Here is a small protein, 64 residues long, posed against a nuclear transport factor 2 family protein from the Streptomyces griseus group. Every structure and every binding result discussed here comes out of a computer model; none has been measured at the bench.

The target's sequence: MDPEVAPDTEPAPSLAELAARLVALTARVTELEDELAVRRLIASYGPAVDSGDAAAAGALWTQDAVYDMDVGVLHGSAGISNMVLGTTHQEIIGGGSAHNIGPALIEVEGGRATAVTYSQIFRGDGDSGFYVWRIAANRWELVRNESGWRIAGRLTRLLDGREEAREILGGAVR

The starting binder's sequence: MTREEKIYEILDELSDVERDLLGWKERADRASGPNGATPAEYAHFRALMDRVAALREASNKLLQ

This is the structural model for those sequences.
């Protein structure tokens, strides 16, 4: 008579356990979906402004968004659209430009996200070449609403040796 | 189908979606440049988002 080998089976999960698994998996899938959507939203800024599509550019932002730059502040979707239509921006894209956004370090929590990126603006030099005009650190604030993810805030500071831009970058890795 | 059987079906679908989204994240992490997806790849991503919305709705109805 031999001790029976213990069965290697687990009892079937209860309905409560199955419901908990469904909630947990739904949350993981939602978080992945949100991270990918936020990544695409951030990546869309350059193409929108470089194509000169003021409506598309403005639509990336919330109505009350704040874009805080070294050179000034833009307010809301309307502020972004007006910047794209403005003479300064039109001259920049007319001479050739790329607003490049580097890879995003993203944190999502519910219907909100924060992100940190490098960015560069490349401009044509008038002779088939290009140069790096600006290099910056960016902190993004993003929110999900009924229409999807939108940019609620962007803080951009030039990486020109001043500490503020370096603090933006350091915050992402801490 | 019983409620339990419906939950298992949604769990299977969500697991498949999670695997595909993780693949998308890995590709995005390796991409250089601001937008690495082709139009065909983006269509696949949009389809996954539609599946997530449908599965979320089905899950909510089952857990009311």
């Amino acid at each position: 008579m031999d001790p029976e080998v213990a069965p290697d089976t687990e009892p079937a999960p209860s309905l409560a356990e199955l419901a908990a698994r469904l909630v947990a998996l739904t949350a993981r899938v939602t978080e992945l979906e949100d991270e990918l959507a936020v990544r695409r939203l951030i990546a869309s800024y350059g193409p929108a402004v470089d194509s000169g599509d003021a409506a598309a550019a403005g639509a990336l932002w919330t109505q009350d968004a704040v874009y805080d730059m070294d050179v000034g502040v833009l307010h809301g979707s309307a502020g972004i659209s007006n910047m794209v239509l403005g003479t300064t921006h039109q001259e920049i894209i007319g001479g050739g430009s790329a607003h490049n956004i580097g890879p995003a370090l993203i944190e999502v929590e519910g219907g909100r996200a924060t992100a940190v990126t490098y960015s560069q603006i490349f401009r044509g030099d008038g002779d088939s070449g290009f140069y790096v005009w600006r290099i910056a650190a960016n902190r993004w604030e993003l929110v999900r609403n009924e229409s999807g993810w939108r940019i609620a805030g962007r803080l951009t500071r030039l990486l020109d040796g001043r500490e503020e831009a370096r603090e933006i970058l350091g915050g992402a890795v801490r | 189908m019983t409620r339990e059987e419906k939950i298992y079906e949604i769990l299977d679908e969500l697991s498949d979606v999670e695997r595909d989204l993780l693949g998308w994240k890995e590709r995005a992490d390796r991409a250089s440049g601001p937008n690495g997806a082709t139009p065909a790849e983006y269509a696949h991503f949009r389809a996954l988002m539609d599946r997530v919305a449908a599965l979320r709705e089905a899950s909510n109805k089952l857990l009311q």

The binder is two helices joined by a loop, and it lies along helical residues of the target between Leu15 and Ala43. In the modelled pose, binder residues Ile7, Ile10, Leu11, Leu14, Leu21 and Leu22 on helix 1 cover a greasy stripe of target leucines and Val29. Helix 2 adds Phe45, Met49, Val52 and Leu63. Charges frame the stripe: the binder's Glu18 pairs with the target's Arg28, Lys25 with Glu35, Asp29 with Arg39, and Arg56 with Glu33. This design is the first incumbent, and each variant is compared with the incumbent of its moment. What would you expect each one to do?

Problem: The first variant makes two replacements in the binder, Ser15 to Asp and Arg56 to Lys. Ser15, on helix 1, only grazes the target's Leu25. Arg56, on helix 2, hydrogen-bonds to Thr30 and forms a salt bridge with Glu33. Could you say whether the binder now attaches to the target better than before?

Solution: No, the prediction is about as before, and the incumbent stays. Lys56 keeps the salt bridge with Glu33 but loses the hydrogen bond to Thr30, while Asp15 still only grazes Leu25. Probably the retained positive charge at 56 is what matters most there.

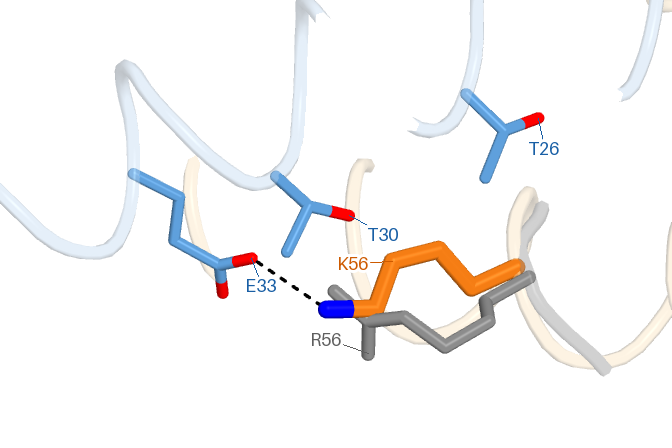
Arg56 to Lys, with the old side chain in gray, the new one in orange and the target's Thr26, Thr30 and Glu33 in blue. In every panel, a dashed line is a polar contact in that particular model; the text follows the consensus of the predictions, so the two can differ.

Problem: Now shorten one side chain and reshape another: Glu18 to Asp and Leu21 to Ile, both on helix 1. Glu18 pairs with the target's Arg28 and rests against Val29; Leu21 sits against Leu32 and Leu36. Does this disrupt the binder's association with the target?

Solution: Yes, association is predicted to be badly disrupted, and the incumbent stays. The model no longer places the binder with confidence, so there are no new contacts to read. Asp has the same charge as Glu but a shorter reach, which may weaken the pairing with Arg28; the share owed to Ile21 is unknown.

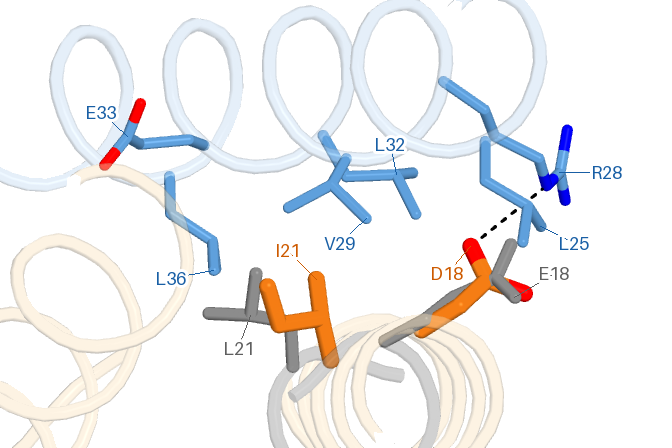
Glu18 to Asp and Leu21 to Ile, beside the target's Arg28, Val29, Leu32 and Leu36.

Problem: On helix 2, Val52 becomes Ile and Arg56 becomes Ala. Val52 lies against the target's Val29 and Glu33, and Arg56 makes the bonds to Thr30 and Glu33 described above. Is predicted binding preserved, improved or reduced?

Solution: Reduced, by a large margin, so neither replacement is kept. Again the pose is too uncertain to give contacts. Ala has no charge to offer Glu33, a likely part of the loss, although Ile52 arrives at the same time and could contribute.

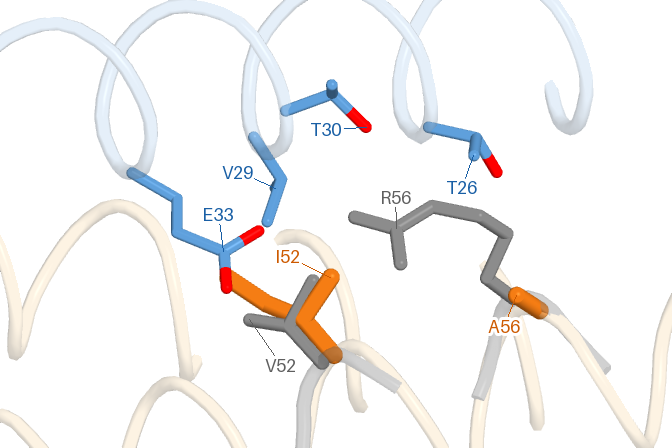
Val52 to Ile and Arg56 to Ala, laid onto the earlier design's pose near the target's Val29, Thr30 and Glu33.

Problem: Tyr8 to Arg and Arg30 to Lys come next, both on helix 1. Tyr8 rests on the target's Leu18, while Arg30 has no steady contact. What does this pair do to the computed affinity for the target?

Solution: It leaves it roughly unchanged, and the incumbent stays. Arg8 still lies against Leu18, and Lys30 still touches nothing steadily. Arg has a long side chain, part of it nonpolar, so it can plausibly stand in for Tyr beside a leucine.

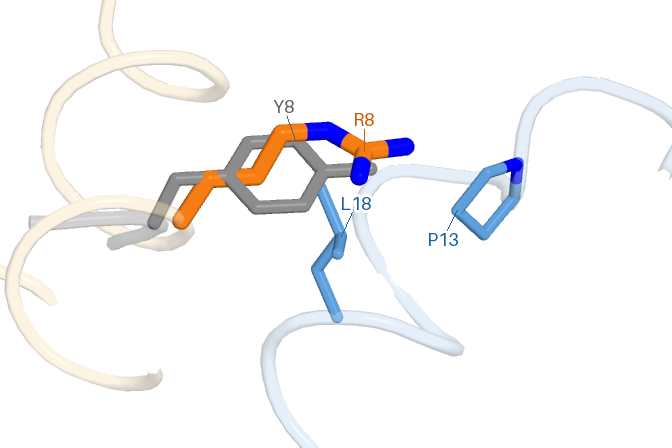
Tyr8 to Arg, with the target's Pro13 and Leu18.

Problem: Three replacements now fall on helix 1: Leu14 to Ile, Glu18 to Pro and Ala28 to Leu. Leu14 nestles among the target's Leu25, Thr26 and Val29, Glu18 holds Arg28, and Ala28 sits against Arg39. How would you characterise the impact on the bound state?

Solution: The bound state is predicted to be destabilised, and the incumbent stays. No trustworthy pose comes back. Pro in the middle of a helix tends to break it, and it also removes the charge that met Arg28, so it is a natural suspect, though the three changes cannot be separated.

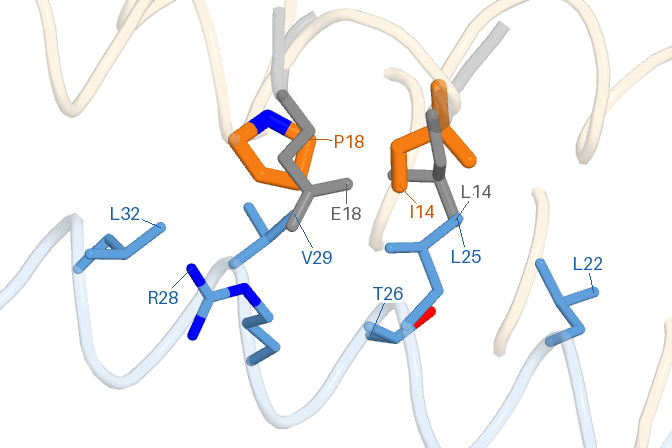
Leu14 to Ile and Glu18 to Pro, near the target's Leu25, Thr26, Arg28 and Val29.

Problem: Ile7 to Val is combined with two replacements already seen, Tyr8 to Arg and Ser15 to Asp. Ile7 bridges the target's Leu18 and Leu22, Tyr8 rests on Leu18, and Ser15 grazes Leu25. Does this damage the interface between binder and target?

Solution: Yes, predicted binding likely suffers, and the incumbent stays. Val7 keeps Leu18 but lets go of Leu22, and the binder's Glu4 loses Leu15. Arg8 and Asp15 each came through an earlier pairing without harm, so suspicion leans towards the smaller Val7, without proof.

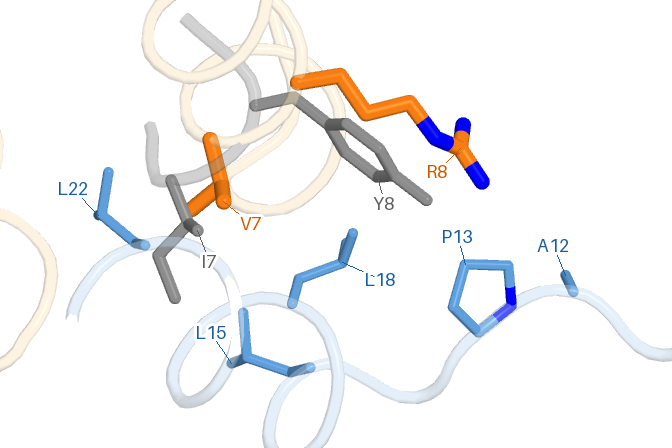
Ile7 to Val and Tyr8 to Arg, with the target's Pro13, Leu15, Leu18 and Leu22.

Problem: Leu14 to Phe and Ser59 to Ala. Leu14 is the helix 1 residue set among the target's Leu25, Thr26 and Val29; Ser59, on helix 2, lies against Leu22. Does the binder attach better than before?

Solution: No, it is predicted to attach far less well, and both replacements are dropped. The pose is lost, so contacts cannot show why. Phe is bulkier than Leu and may not fit the space that Leu14 fills, but the part played by Ala59 is unresolved.

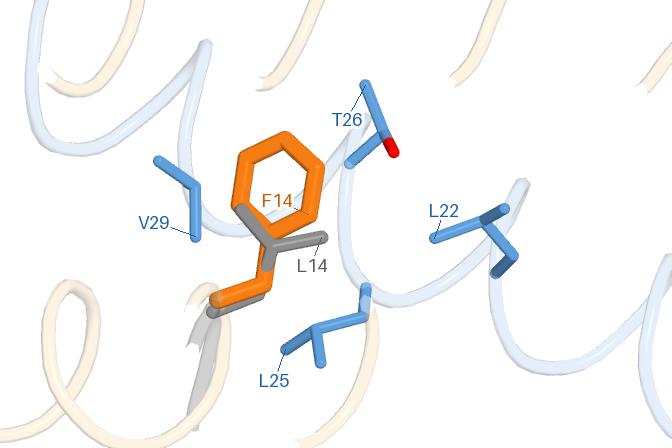
Leu14 to Phe, with the target's Leu22, Leu25, Thr26 and Val29.

Problem: Leu22 to Phe and Ser59 to Thr. Leu22, on helix 1, touches the target's Leu32; Ser59 touches Leu22 of the target. Is the binder's association disrupted?

Solution: Yes, the model expects association to be disrupted, and the incumbent stays. Yet Phe22 still meets Leu32, and Thr59 still meets the target's Leu22. The binder's Glu4 loses Leu15, and Asp29 now lies near Glu35, a like charge. These shifts are too small to explain the result with any confidence.

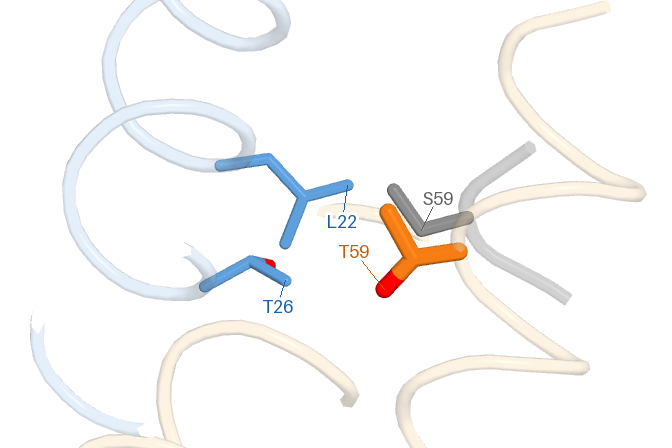
Ser59 to Thr, with the target's Leu22 and Thr26.

Problem: Arg3 to Met and Ser15 to Tyr, at two points on helix 1. Arg3 lies against the target's Leu15, and Ser15 grazes Leu25. Is predicted binding preserved, improved or reduced?

Solution: Preserved, at about the same level, so the incumbent stays. Met3 keeps Leu15, and Tyr15 now makes a proper contact with Leu25. The binder's Lys25 also reaches Leu32, and Arg56 reaches Thr26. More contact does not bring a better prediction here, and nothing in the contacts says why.

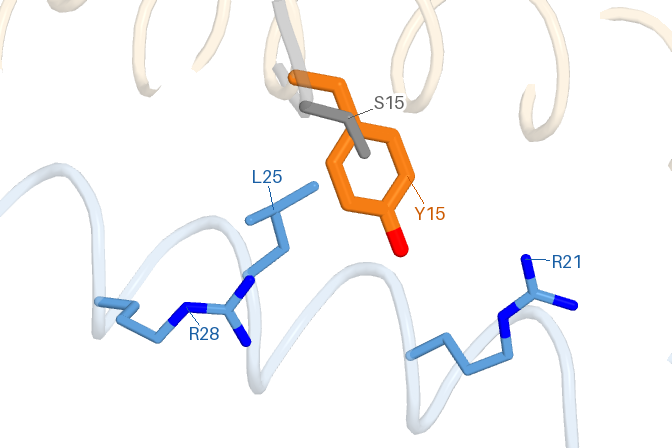
Ser15 to Tyr, with the target's Arg21, Leu25 and Arg28.

Problem: Trp24 to Val, Lys25 to Leu and Val52 to Ile. On helix 1, Trp24 covers the target's Leu36 and Lys25 pairs with Glu35; on helix 2, Val52 sits against Val29 and Glu33. What happens to the computed affinity?

Solution: The variant lowers it, and the incumbent stays. The pose is no longer reliable. Leu25 cannot pair with Glu35, and Val24 offers less nonpolar surface than Trp; either could contribute, as could Ile52.

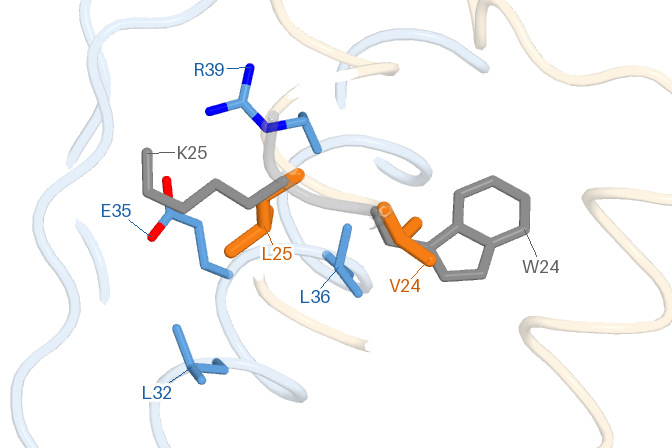
Trp24 to Val and Lys25 to Leu, with the target's Leu32, Glu35, Leu36 and Arg39.

Problem: Arg56 to Lys returns, this time beside Asn35 to Gly. Asn35 is in the loop and has no steady contact with the target; Arg56 binds Thr30 and Glu33. How would you characterise the impact on the bound state?

Solution: The bound state is predicted to be stabilised, and both replacements are carried forward into a new incumbent. Lys56 keeps Thr30 and Glu33 and adds Thr26, though the binder's Glu4 loses Leu15. Gly often suits a tight loop, which might help, but the pair was never split.

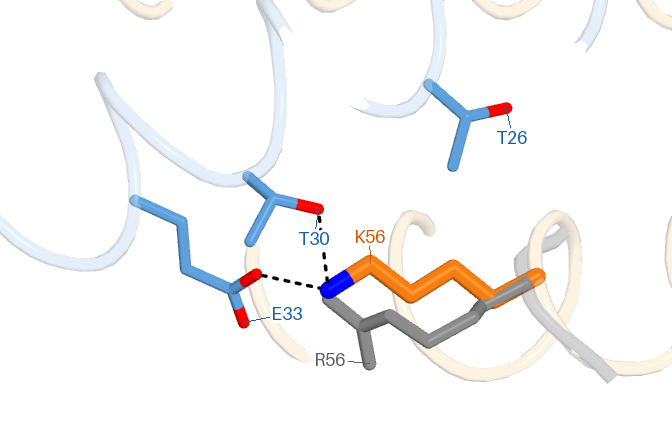
Arg56 to Lys, with the target's Thr26, Thr30 and Glu33.

Problem: Starting from that new incumbent, Ser15 and Glu18 both become Arg. Ser15 still only grazes the target's Leu25, while Glu18 holds Arg28 through a salt bridge. Would this damage the interface?

Solution: Yes, predicted binding likely suffers, and the incumbent stays. Arg18 now faces Arg28, so an attraction has probably turned into a repulsion. Arg15 merely grazes Leu25, as Ser did.

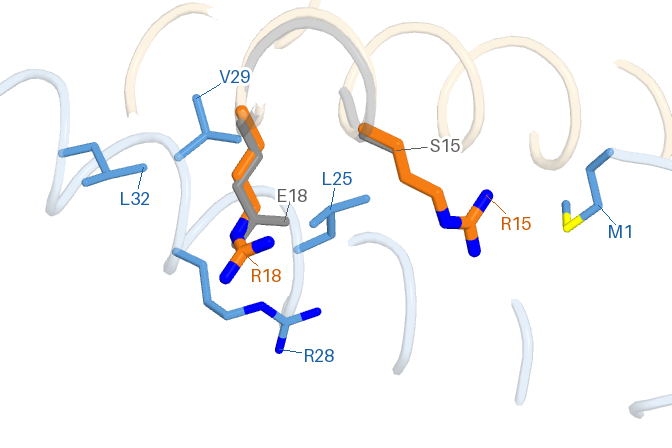
Ser15 to Arg and Glu18 to Arg, with the target's Leu25, Arg28, Val29 and Leu32.

Problem: Asp12 to Ala on helix 1 and Phe45 to Leu on helix 2. Asp12 has no steady contact with the target, and Phe45 covers Leu36. Does the binder attach better than before?

Solution: Yes, it is predicted to attach better, and both replacements are carried forward. Curiously, Leu45 makes a lighter contact with Leu36 than Phe did, and Ala12 touches nothing steadily. The contacts do not explain the gain.

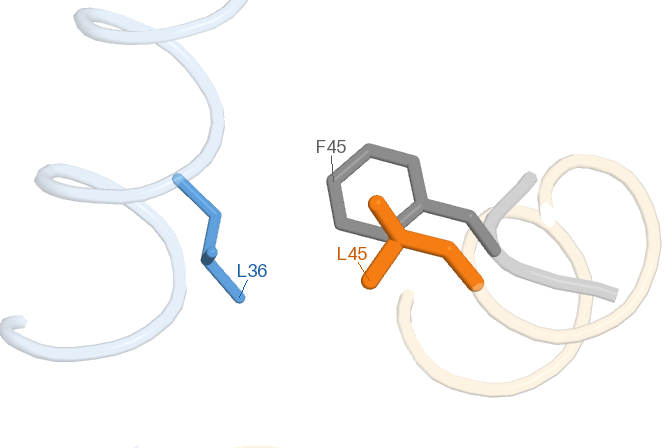
Phe45 to Leu, with the target's Leu36.

Problem: Glu18 to His on helix 1 and Ala53 to Asp on helix 2. Glu18 pairs with the target's Arg28 and rests on Val29; Ala53 has no steady contact. Does this disrupt association with the target?

Solution: Yes, the predicted disruption is severe, and the incumbent stays. No dependable pose remains. His lacks the negative charge that Arg28 was meeting, a likely contributor, but Asp53 was not tested alone.

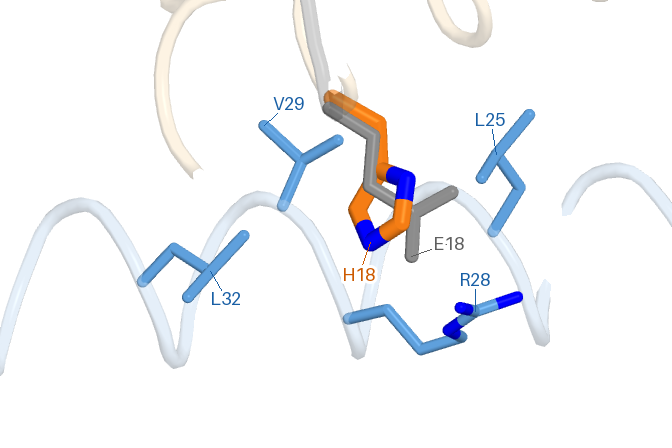
Glu18 to His, with the target's Leu25, Arg28, Val29 and Leu32.

Problem: Tyr8 to Arg appears again, now with Asp20 to Glu and His44 to Glu. Tyr8 touches the target's Pro13 and Leu18; Asp20 and His44 have no steady contact. Is predicted binding preserved, improved or reduced?

Solution: Improved, and all three replacements are carried forward. Arg8 keeps Leu18 and gives up Pro13. The binder's Lys25 shifts from resting on Glu35 to resting on Leu36, Ala28 leaves Arg39, and Asp29 no longer crowds the like-charged Glu35. That last relief may help, but no single replacement can claim the gain.

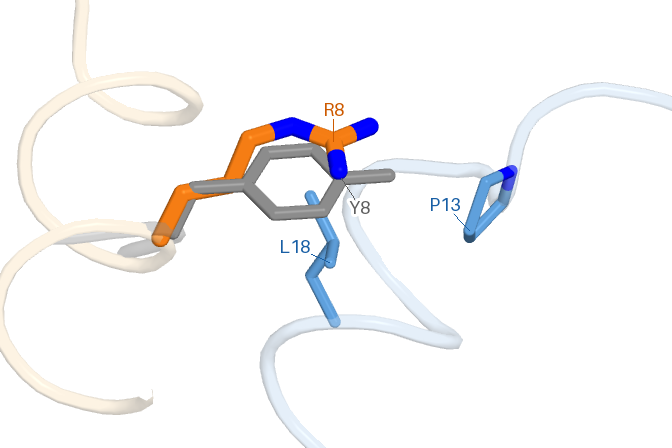
Tyr8 to Arg, with the target's Pro13 and Leu18.

Problem: Leu11 to Ile and Ser15 to Thr, both on helix 1. Leu11 spans the target's Arg21, Leu22 and Leu25; Ser15 grazes Leu25. What does this do to the computed affinity?

Solution: It leaves it about unchanged, and the incumbent stays. Ile11 holds only Leu22, and Thr15 still grazes Leu25. Losing two contacts might be expected to cost something, and the contacts do not show why it doesn't.

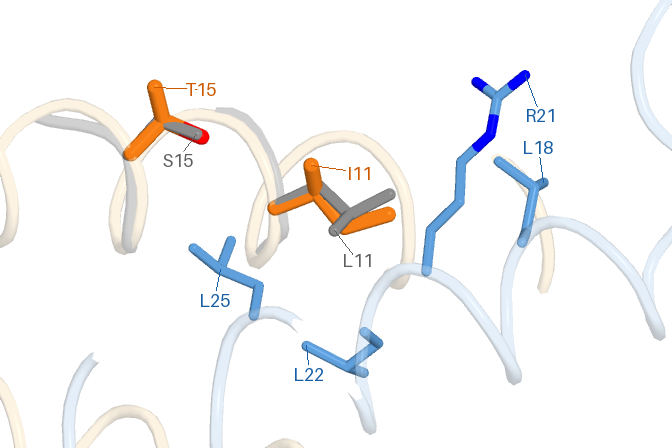
Leu11 to Ile and Ser15 to Thr, with the target's Arg21, Leu22 and Leu25.

The incumbent left standing is the best design overall, predicted to bind far better than the start. It carries Tyr8 to Arg, Asp12 to Ala, Asp20 to Glu, Asn35 to Gly, His44 to Glu, Phe45 to Leu and Arg56 to Lys.

The final binder's sequence: MTREEKIREILAELSDVERELLGWKERADRASGPGGATPAEYAELRALMDRVAALKEASNKLLQ

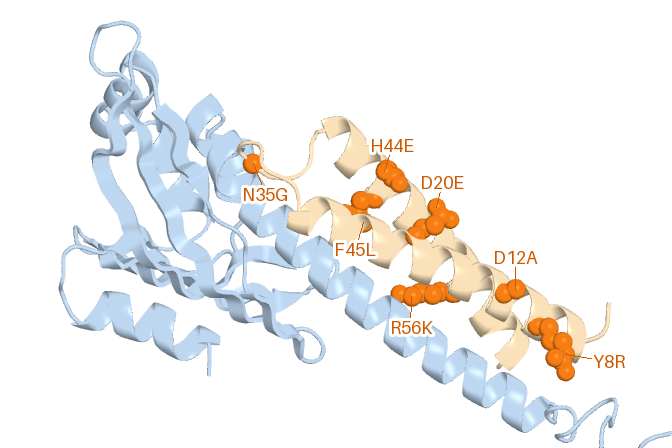
The whole final complex, target in pale blue and binder in pale orange, with the side chains that differ from the start as orange spheres.

So what does this target seem to want? The predictions favor a nonpolar stripe on helix 1, at binder positions 7, 10, 11, 14, 21 and 22, laid along the target's Leu18, Leu22, Leu25, Val29, Leu32 and Leu36. Leu is the safe choice at 14, 21 and 22, since every variant that changed one of them fared worse, always in company. Position 11 seems more tolerant, as Ile passed there.

Charge needs matching. Glu at 18 suits Arg28, and Asp, Pro, Arg and His all came with losses. Position 56 favors a positive side chain that can meet Glu33: Lys served well, while Ala came with a large loss. Lys25 opposite Glu35 also looks worth keeping. On helix 2, Leu works at 45, and Val52 is best left alone, since Ile appeared only in weaker variants.

Position 8 accepts Arg or Tyr, and position 15 offers little: none of its replacements came with a gain. What to avoid, then, is placing like charges together, breaking helix 1, or altering the bulk of its buried leucines. The useful changes away from the interface, at 12, 20, 35 and 44, always came with others, so their separate worth remains open.